The starting design is a nanobody that sits against a helix of the bacterial citrate lyase acyl carrier protein, with its three CDR loops reaching onto the surrounding surface.

Target sequence: MISVGTTESNDCLISVKKHKKLEIFFINEEENPYANHIKKLINDYCLDNNHSNVFIEINDKGALDFCILARLKTALERLEK

Starting nanobody: QVQLVESGGGSVQAGGSLRLSCAASGYTIGDKATAWFRQAPGKGDERVAVIFPNGGGTNYADSVKGRFTISQDNAKNTVYLQMNSLKPEDTALYYCASEGGESPHGLTLNWGQGTQVTVSS

Predicted complex (target, then binder):
Amino acid sequence: MISVGTTESNDCLISVKKHKKLEIFFINEEENPYANHIKKLINDYCLDNNHSNVFIEINDKGALDFCILARLKTALERLEK
Amino acid sequence: QVQLVESGGGSVQAGGSLRLSCAASGYTIGDKATAWFRQAPGKGDERVAVIFPNGGGTNYADSVKGRFTISQDNAKNTVYLQMNSLKPEDTALYYCASEGGESPHGLTLNWGQGTQVTVSS
Repeated sequence: MISVGTTESNDCLISVKKHKKLEIFFINEEENPYANHIKKLINDYCLDNNHSNVFIEINDKGALDFCILARLKTALERLEK
Repeated sequence: QVQLVESGGGSVQAGGSLRLSCAASGYTIGDKATAWFRQAPGKGDERVAVIFPNGGGTNYADSVKGRFTISQDNAKNTVYLQMNSLKPEDTALYYCASEGGESPHGLTLNWGQGTQVTVSS
């Protein structure tokens, strides 16, 4: 897996690998009231930018949407090189 | 109250440089991610640069990589955008954003009013 980001406060750690479909795993989903919003954010980004066949794991520590997307973009770029 | 005030915009010829400032109050920069966005006429918002919290690094849009640099000065509680090798395509209203007040979704941003950058050919 390729990992981008940190588990520090107000950041997130995103890990990606090639996969047979788009799949998103949210670590400790039940502990985060924004997990469904964040999974939708990631899913929409992937569809809009033609990322498929990727497994995405996110460990969110309160990151803003633009922080999540910046980490995600970097992770996916590194995976597809 | 969180407040963000942008400054440093203006008119410049293509190839020139400008340095934008985002003065923050009501929170400590470095504890939160800060982003610079721009809005060109007739276009949606573009995220230009991000500085991550806790020394987590920076990120740039492909259109500005190698030309723009985001940085911060903790003593002045200010985030900067150094813009070099400016192009007419960089003409936009530039504004900074960071974490806002409470939201059920935790996604509220505080935005400044912005500073205009105009690049003439």

Residues are numbered sequentially along each chain, not by an antibody scheme. The binder's Ala33, Ala35, Phe37, Val50 and Leu109 gather around the target's Phe66. CDR2 follows the same helix and also meets target residues Glu8 to Asp11, while CDR3 reaches the target's Tyr34 and His37. All structures and binding effects here are computed rather than measured, and may be mistaken.

The first design, P104R, replaces a CDR3 proline that grazes the target's Tyr34. Predicted affinity declines from the starting design. No reliable binding pose emerges, so the reason is a guess: proline's rigid ring may help shape the loop.

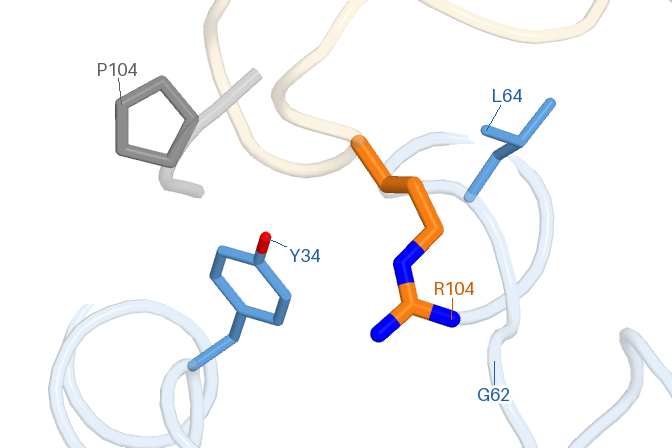
P104R overlaid on the earlier pose, with the old side chain in gray, the new one in orange, and target Tyr34, Gly62 and Leu64 in blue. In every panel, a dashed line is a polar contact in that particular model; the text follows the consensus of the predictions, so the two can differ.

P104Y gives the same proline, at the edge of target Tyr34, an aromatic replacement. Against the running best, still the starting design, it likely loses heavily on binding. Its placement is also uncertain, and both swaps suggest a preference for something compact or rigid here.

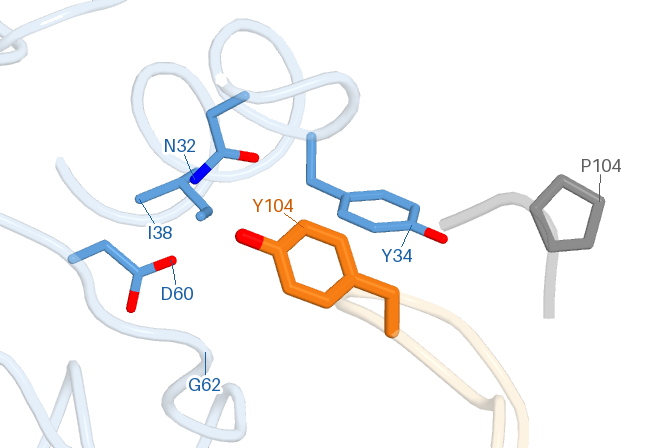
P104Y overlaid on the earlier pose, near target Tyr34, Ile38 and Asp60.

P53N changes a CDR2 proline that rests on the target's Asn10 and Asp11. The swap is predicted to impair binding. The model finds no convincing pose, perhaps because asparagine loosens a turn that proline holds in place.

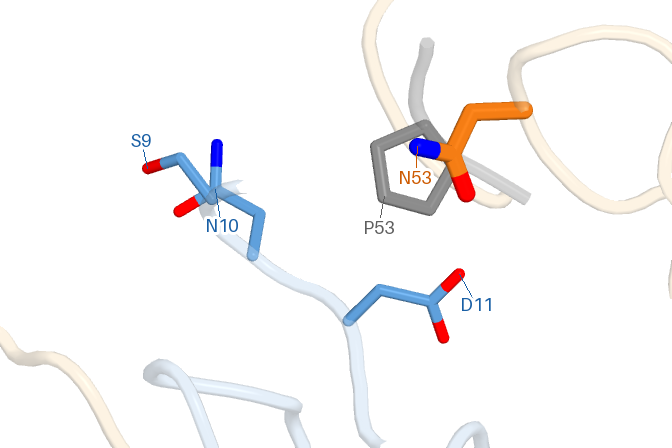
P53N beside target Ser9, Asn10 and Asp11.

H105Y enlarges the CDR3 histidine lying against target Tyr34. This variant's predicted affinity drops sharply. It has no settled pose; tyrosine may be too long or lack histidine's particular polarity.

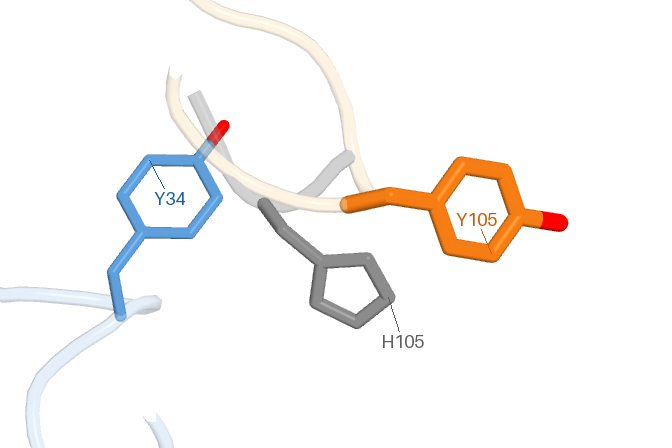
H105Y overlaid on the earlier pose, with target Tyr34.

F52I removes a CDR2 ring that covers Cys67, Ala70 and Arg71 on the target helix. The prediction is a steep decline from the running best. New contacts cannot be assigned confidently, but a branched isoleucine probably cannot span the surface that a flat phenylalanine does.

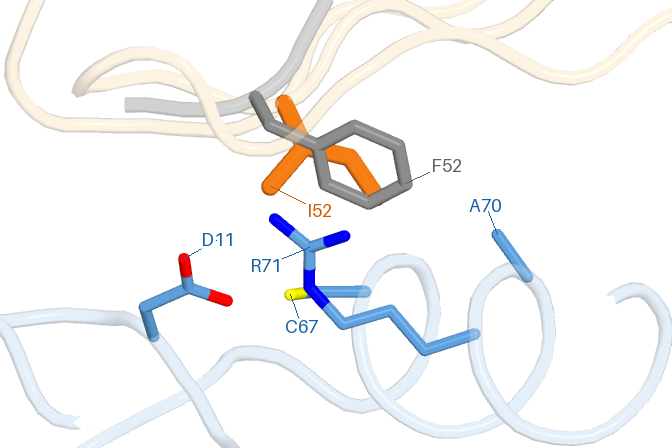
F52I with target Asp11, Cys67, Ala70 and Arg71.

G106M adds a side chain to a CDR3 glycine that only brushes target Leu64. It likely loses to the running best by a wide margin. With no dependable pose, contacts offer no explanation, though a greasy methionine may find no suitable partner here.

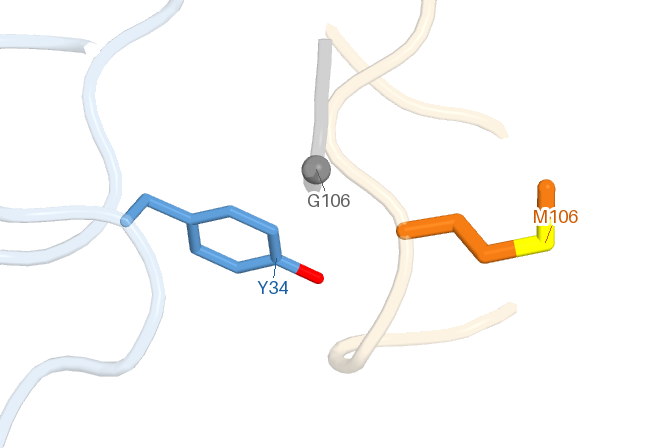
G106M overlaid on the earlier pose, with target Tyr34.

P53S puts a small polar residue in place of the proline against target Asn10 and Asp11. The swap is expected to impair binding severely. The pose is unresolved, and small size alone seems no substitute for proline's ring.

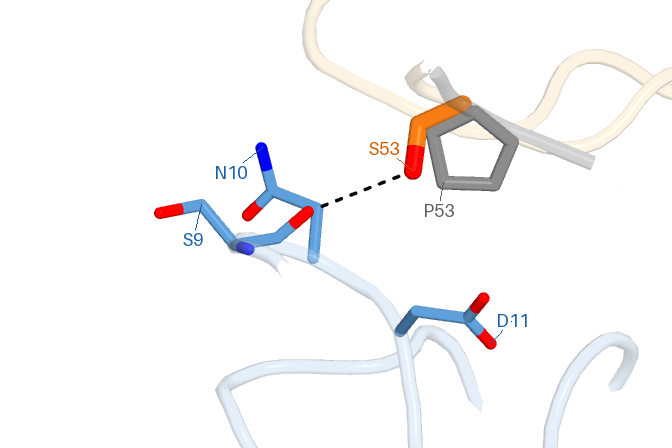
P53S beside target Ser9, Asn10 and Asp11.

P53Y brings a large aromatic to that same contact with target Asn10 and Asp11. Computed affinity falls steeply. Again no clear pose appears, which points toward a need for proline's backbone geometry.

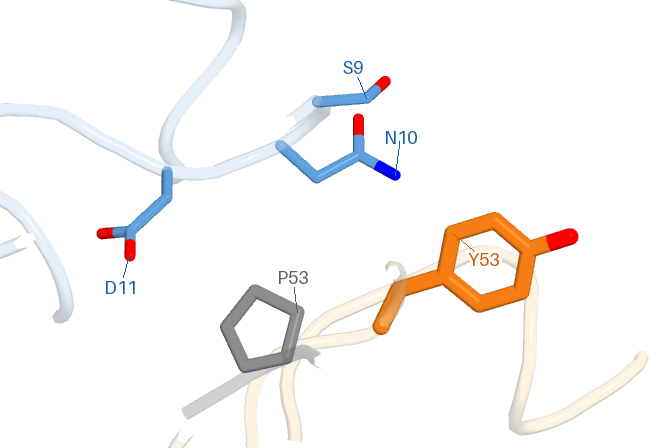
P53Y beside target Ser9, Asn10 and Asp11.

H105V trades the histidine on target Tyr34 for a short, branched hydrophobe. Predicted affinity ends up far below the running best. The binder cannot be placed reliably. Since tyrosine also fares badly, histidine's combination of size, flatness and polarity may be what fits.

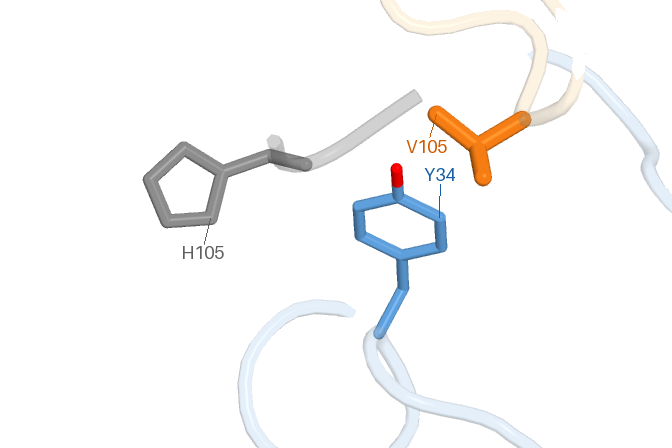
H105V overlaid on the earlier pose, with target Tyr34.

S98F replaces a serine at the base of CDR3 that scarcely reaches target Leu64. Against the running best, it likely loses badly. No trustworthy pose results, possibly because the ring crowds a tight space.

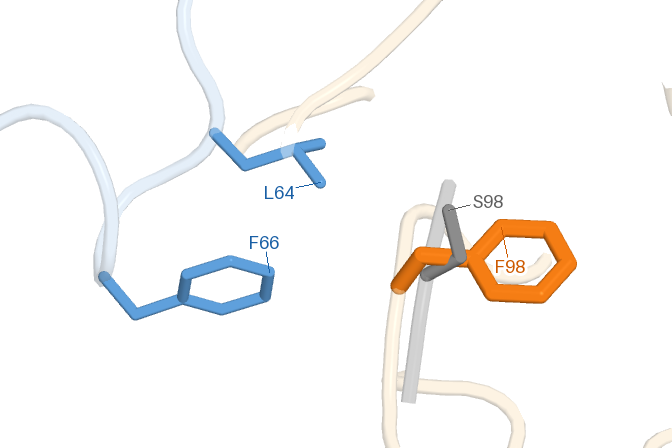
S98F near target Leu64 and Phe66.

N59E alters a CDR2 asparagine that leans on the target's Ala70 and hydrogen-bonds to its Thr74. The swap is predicted to improve binding greatly. Glutamate keeps the Ala70 contact and exchanges the hydrogen bond for a salt bridge with target Lys73, a charge pairing that probably drives the gain. Binder Val50 also settles against target Ala70, and binder Pro104 against target Tyr34. N59E is carried forward.

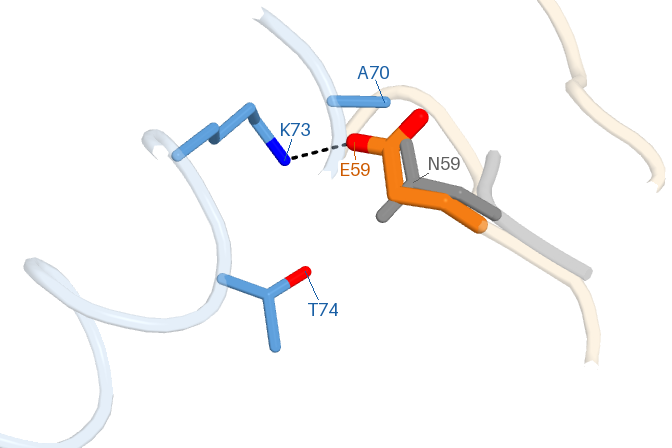
N59E with target Ala70, Lys73 and Thr74.

On this new background, P53H replaces the proline touching target Asn10 and Asp11. The variant's modelled affinity decreases greatly. It lacks a well-defined pose, consistent with histidine being unable to restrain the turn as proline does.

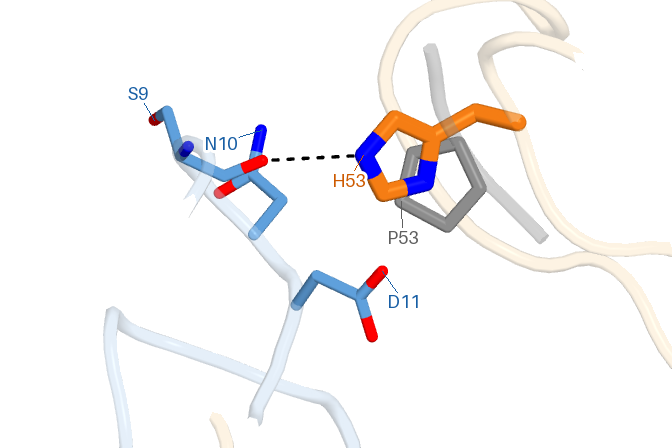
P53H beside target Ser9, Asn10 and Asp11.

A35Y enlarges a CDR1 alanine that sits against target Phe66. The prediction is a large decline from the running best. No firm pose is found. Alanine probably leaves a hollow for the target's ring, which tyrosine would fill.

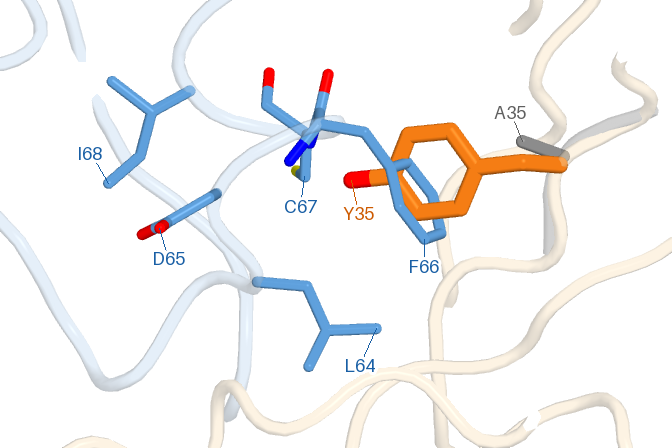
A35Y overlaid on the earlier pose, near target Leu64, Phe66 and Cys67.

P53N returns, now alongside N59E, at the proline resting on target Asn10 and Asp11. It likely loses heavily to the running best. This time there is a pose to read: binder Asn53 hydrogen-bonds to the backbone of target Ser9, while its neighbor Asn54 stops doing so. Binder Glu99 gains contact with target Leu64, but the binder's Val50 and Leu109 leave target Ala70 and Phe66, respectively. Losing the proline seems to shift how the whole nanobody sits.

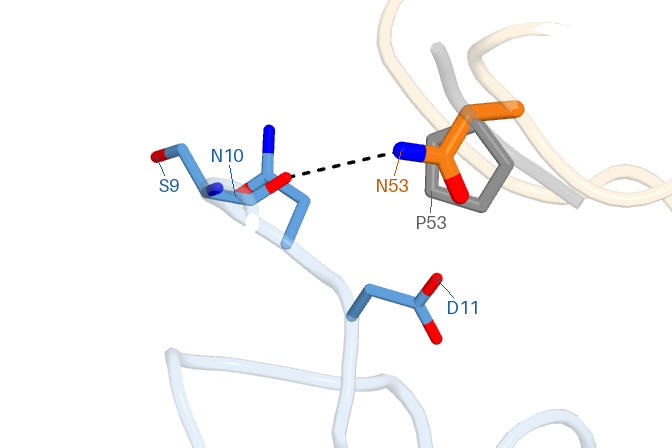
P53N with target Ser9, Asn10 and Asp11.

E99N shortens and neutralizes a CDR3 glutamate that just skims target Leu64. In this binder, the swap is predicted to improve binding. Asn99 now lies snugly against that leucine, although binder Lys32 loses a hydrogen bond to target Asn10. A neutral amide is probably easier to hold beside a hydrophobic side chain than a charge is. E99N joins N59E in the running best.

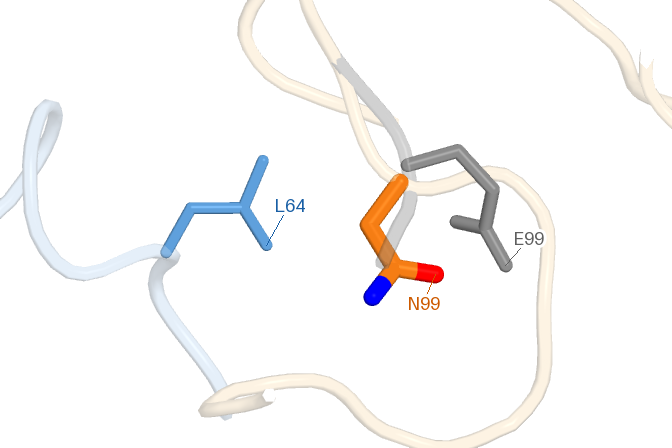
E99N beside target Leu64.

E59L replaces the glutamate that touches target Ala70 and pairs with target Lys73. Predicted affinity decreases sharply. Leucine keeps the alanine contact but cannot form the salt bridge, which supports charge as the valuable feature here.

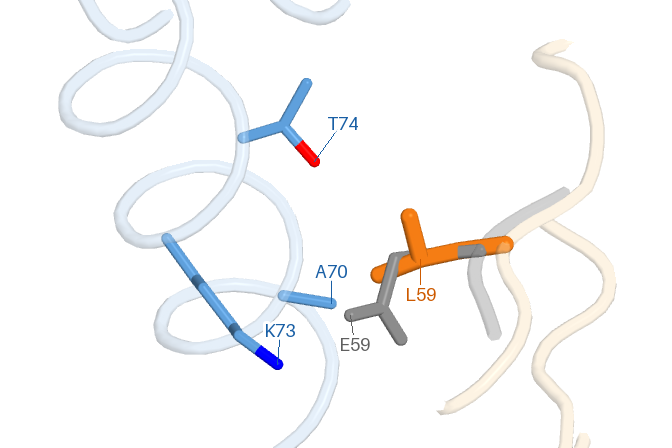
E59L with target Ala70, Lys73 and Thr74.

S98N modestly enlarges the serine at the fringe of target Leu64 and Phe66. Computed affinity shows a steep decline from the running best. Asparagine makes equally faint contact, while binder Pro104 picks up target Leu64 and binder His105 picks up target Asp65. These contacts do not explain the loss, though together with S98F it suggests that the loop's base needs a small residue.

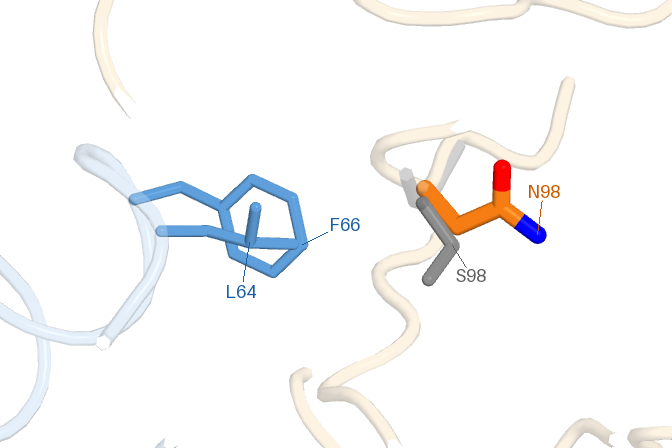
S98N near target Leu64 and Phe66.

G106R puts a long, positive side chain on a glycine that now has no consistent target contact. Against the running best, it likely wins on binding. Arginine lies along the target's Tyr34 and Gly62 and forms a salt bridge with its Asp60. Nearby, binder Pro104 trades contact with target Gly62 for a backbone hydrogen bond to target Tyr34. Binder His105 leaves that tyrosine, while binder Leu107 engages both it and target His37. The salt bridge may explain why arginine helps where methionine does not, though the two backgrounds differ. G106R is carried forward.

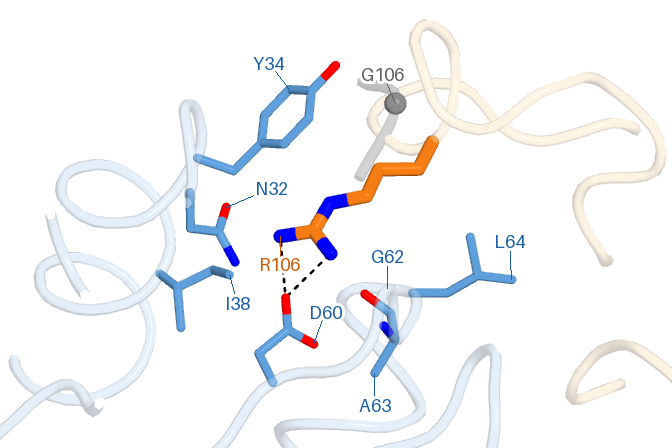
G106R among target Tyr34, Asp60, Gly62 and Leu64.

L109D puts an acid in place of a CDR3 leucine nestled against target Leu64 and Phe66. The swap is predicted to impair binding severely. Aspartate makes no lasting target contact, and binder Leu107 loses target Tyr34, although binder Arg47 gains target Leu69. A short, charged side chain is probably a poor cover for this hydrophobic patch.

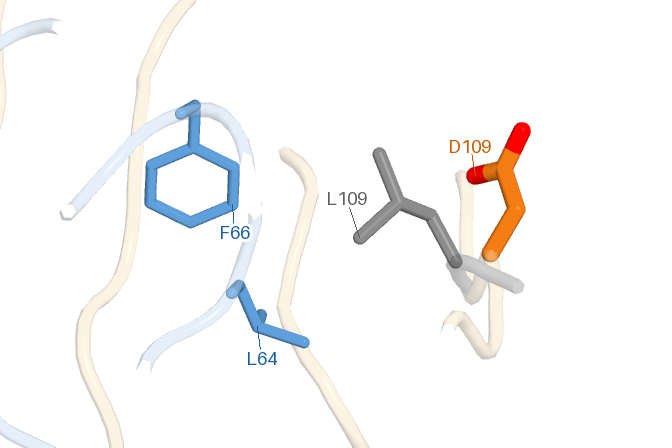
L109D near target Leu64 and Phe66.

The best design overall is N59E/E99N/G106R, which has a confidently modelled interface and is predicted to bind far better than the start.

Final nanobody: QVQLVESGGGSVQAGGSLRLSCAASGYTIGDKATAWFRQAPGKGDERVAVIFPNGGGTEYADSVKGRFTISQDNAKNTVYLQMNSLKPEDTALYYCASNGGESPHRLTLNWGQGTQVTVSS

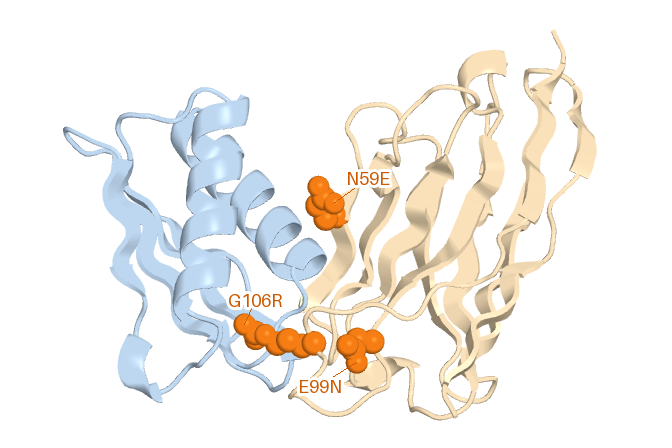
The final complex, with the target in pale blue, the binder in pale orange and the N59E/E99N/G106R side chains as orange spheres.

The predictions favor a binder that cups the target's Phe66 and covers its helix with hydrophobic side chains: a small Ala35, an aromatic Phe52 and a nonpolar Leu109. Around that core they favor complementary charges, with binder Glu59 facing target Lys73 and binder Arg106 reaching target Asp60, plus a neutral Asn99 beside target Leu64.

They also favor keeping the binder's Pro53, Ser98, Pro104 and His105, which may support loop shape even where direct contact is light. The swaps they disfavor are those that remove either proline, add bulk at binder positions 35 or 98, take the charge from position 59, or put an acid against the target's Leu64 and Phe66.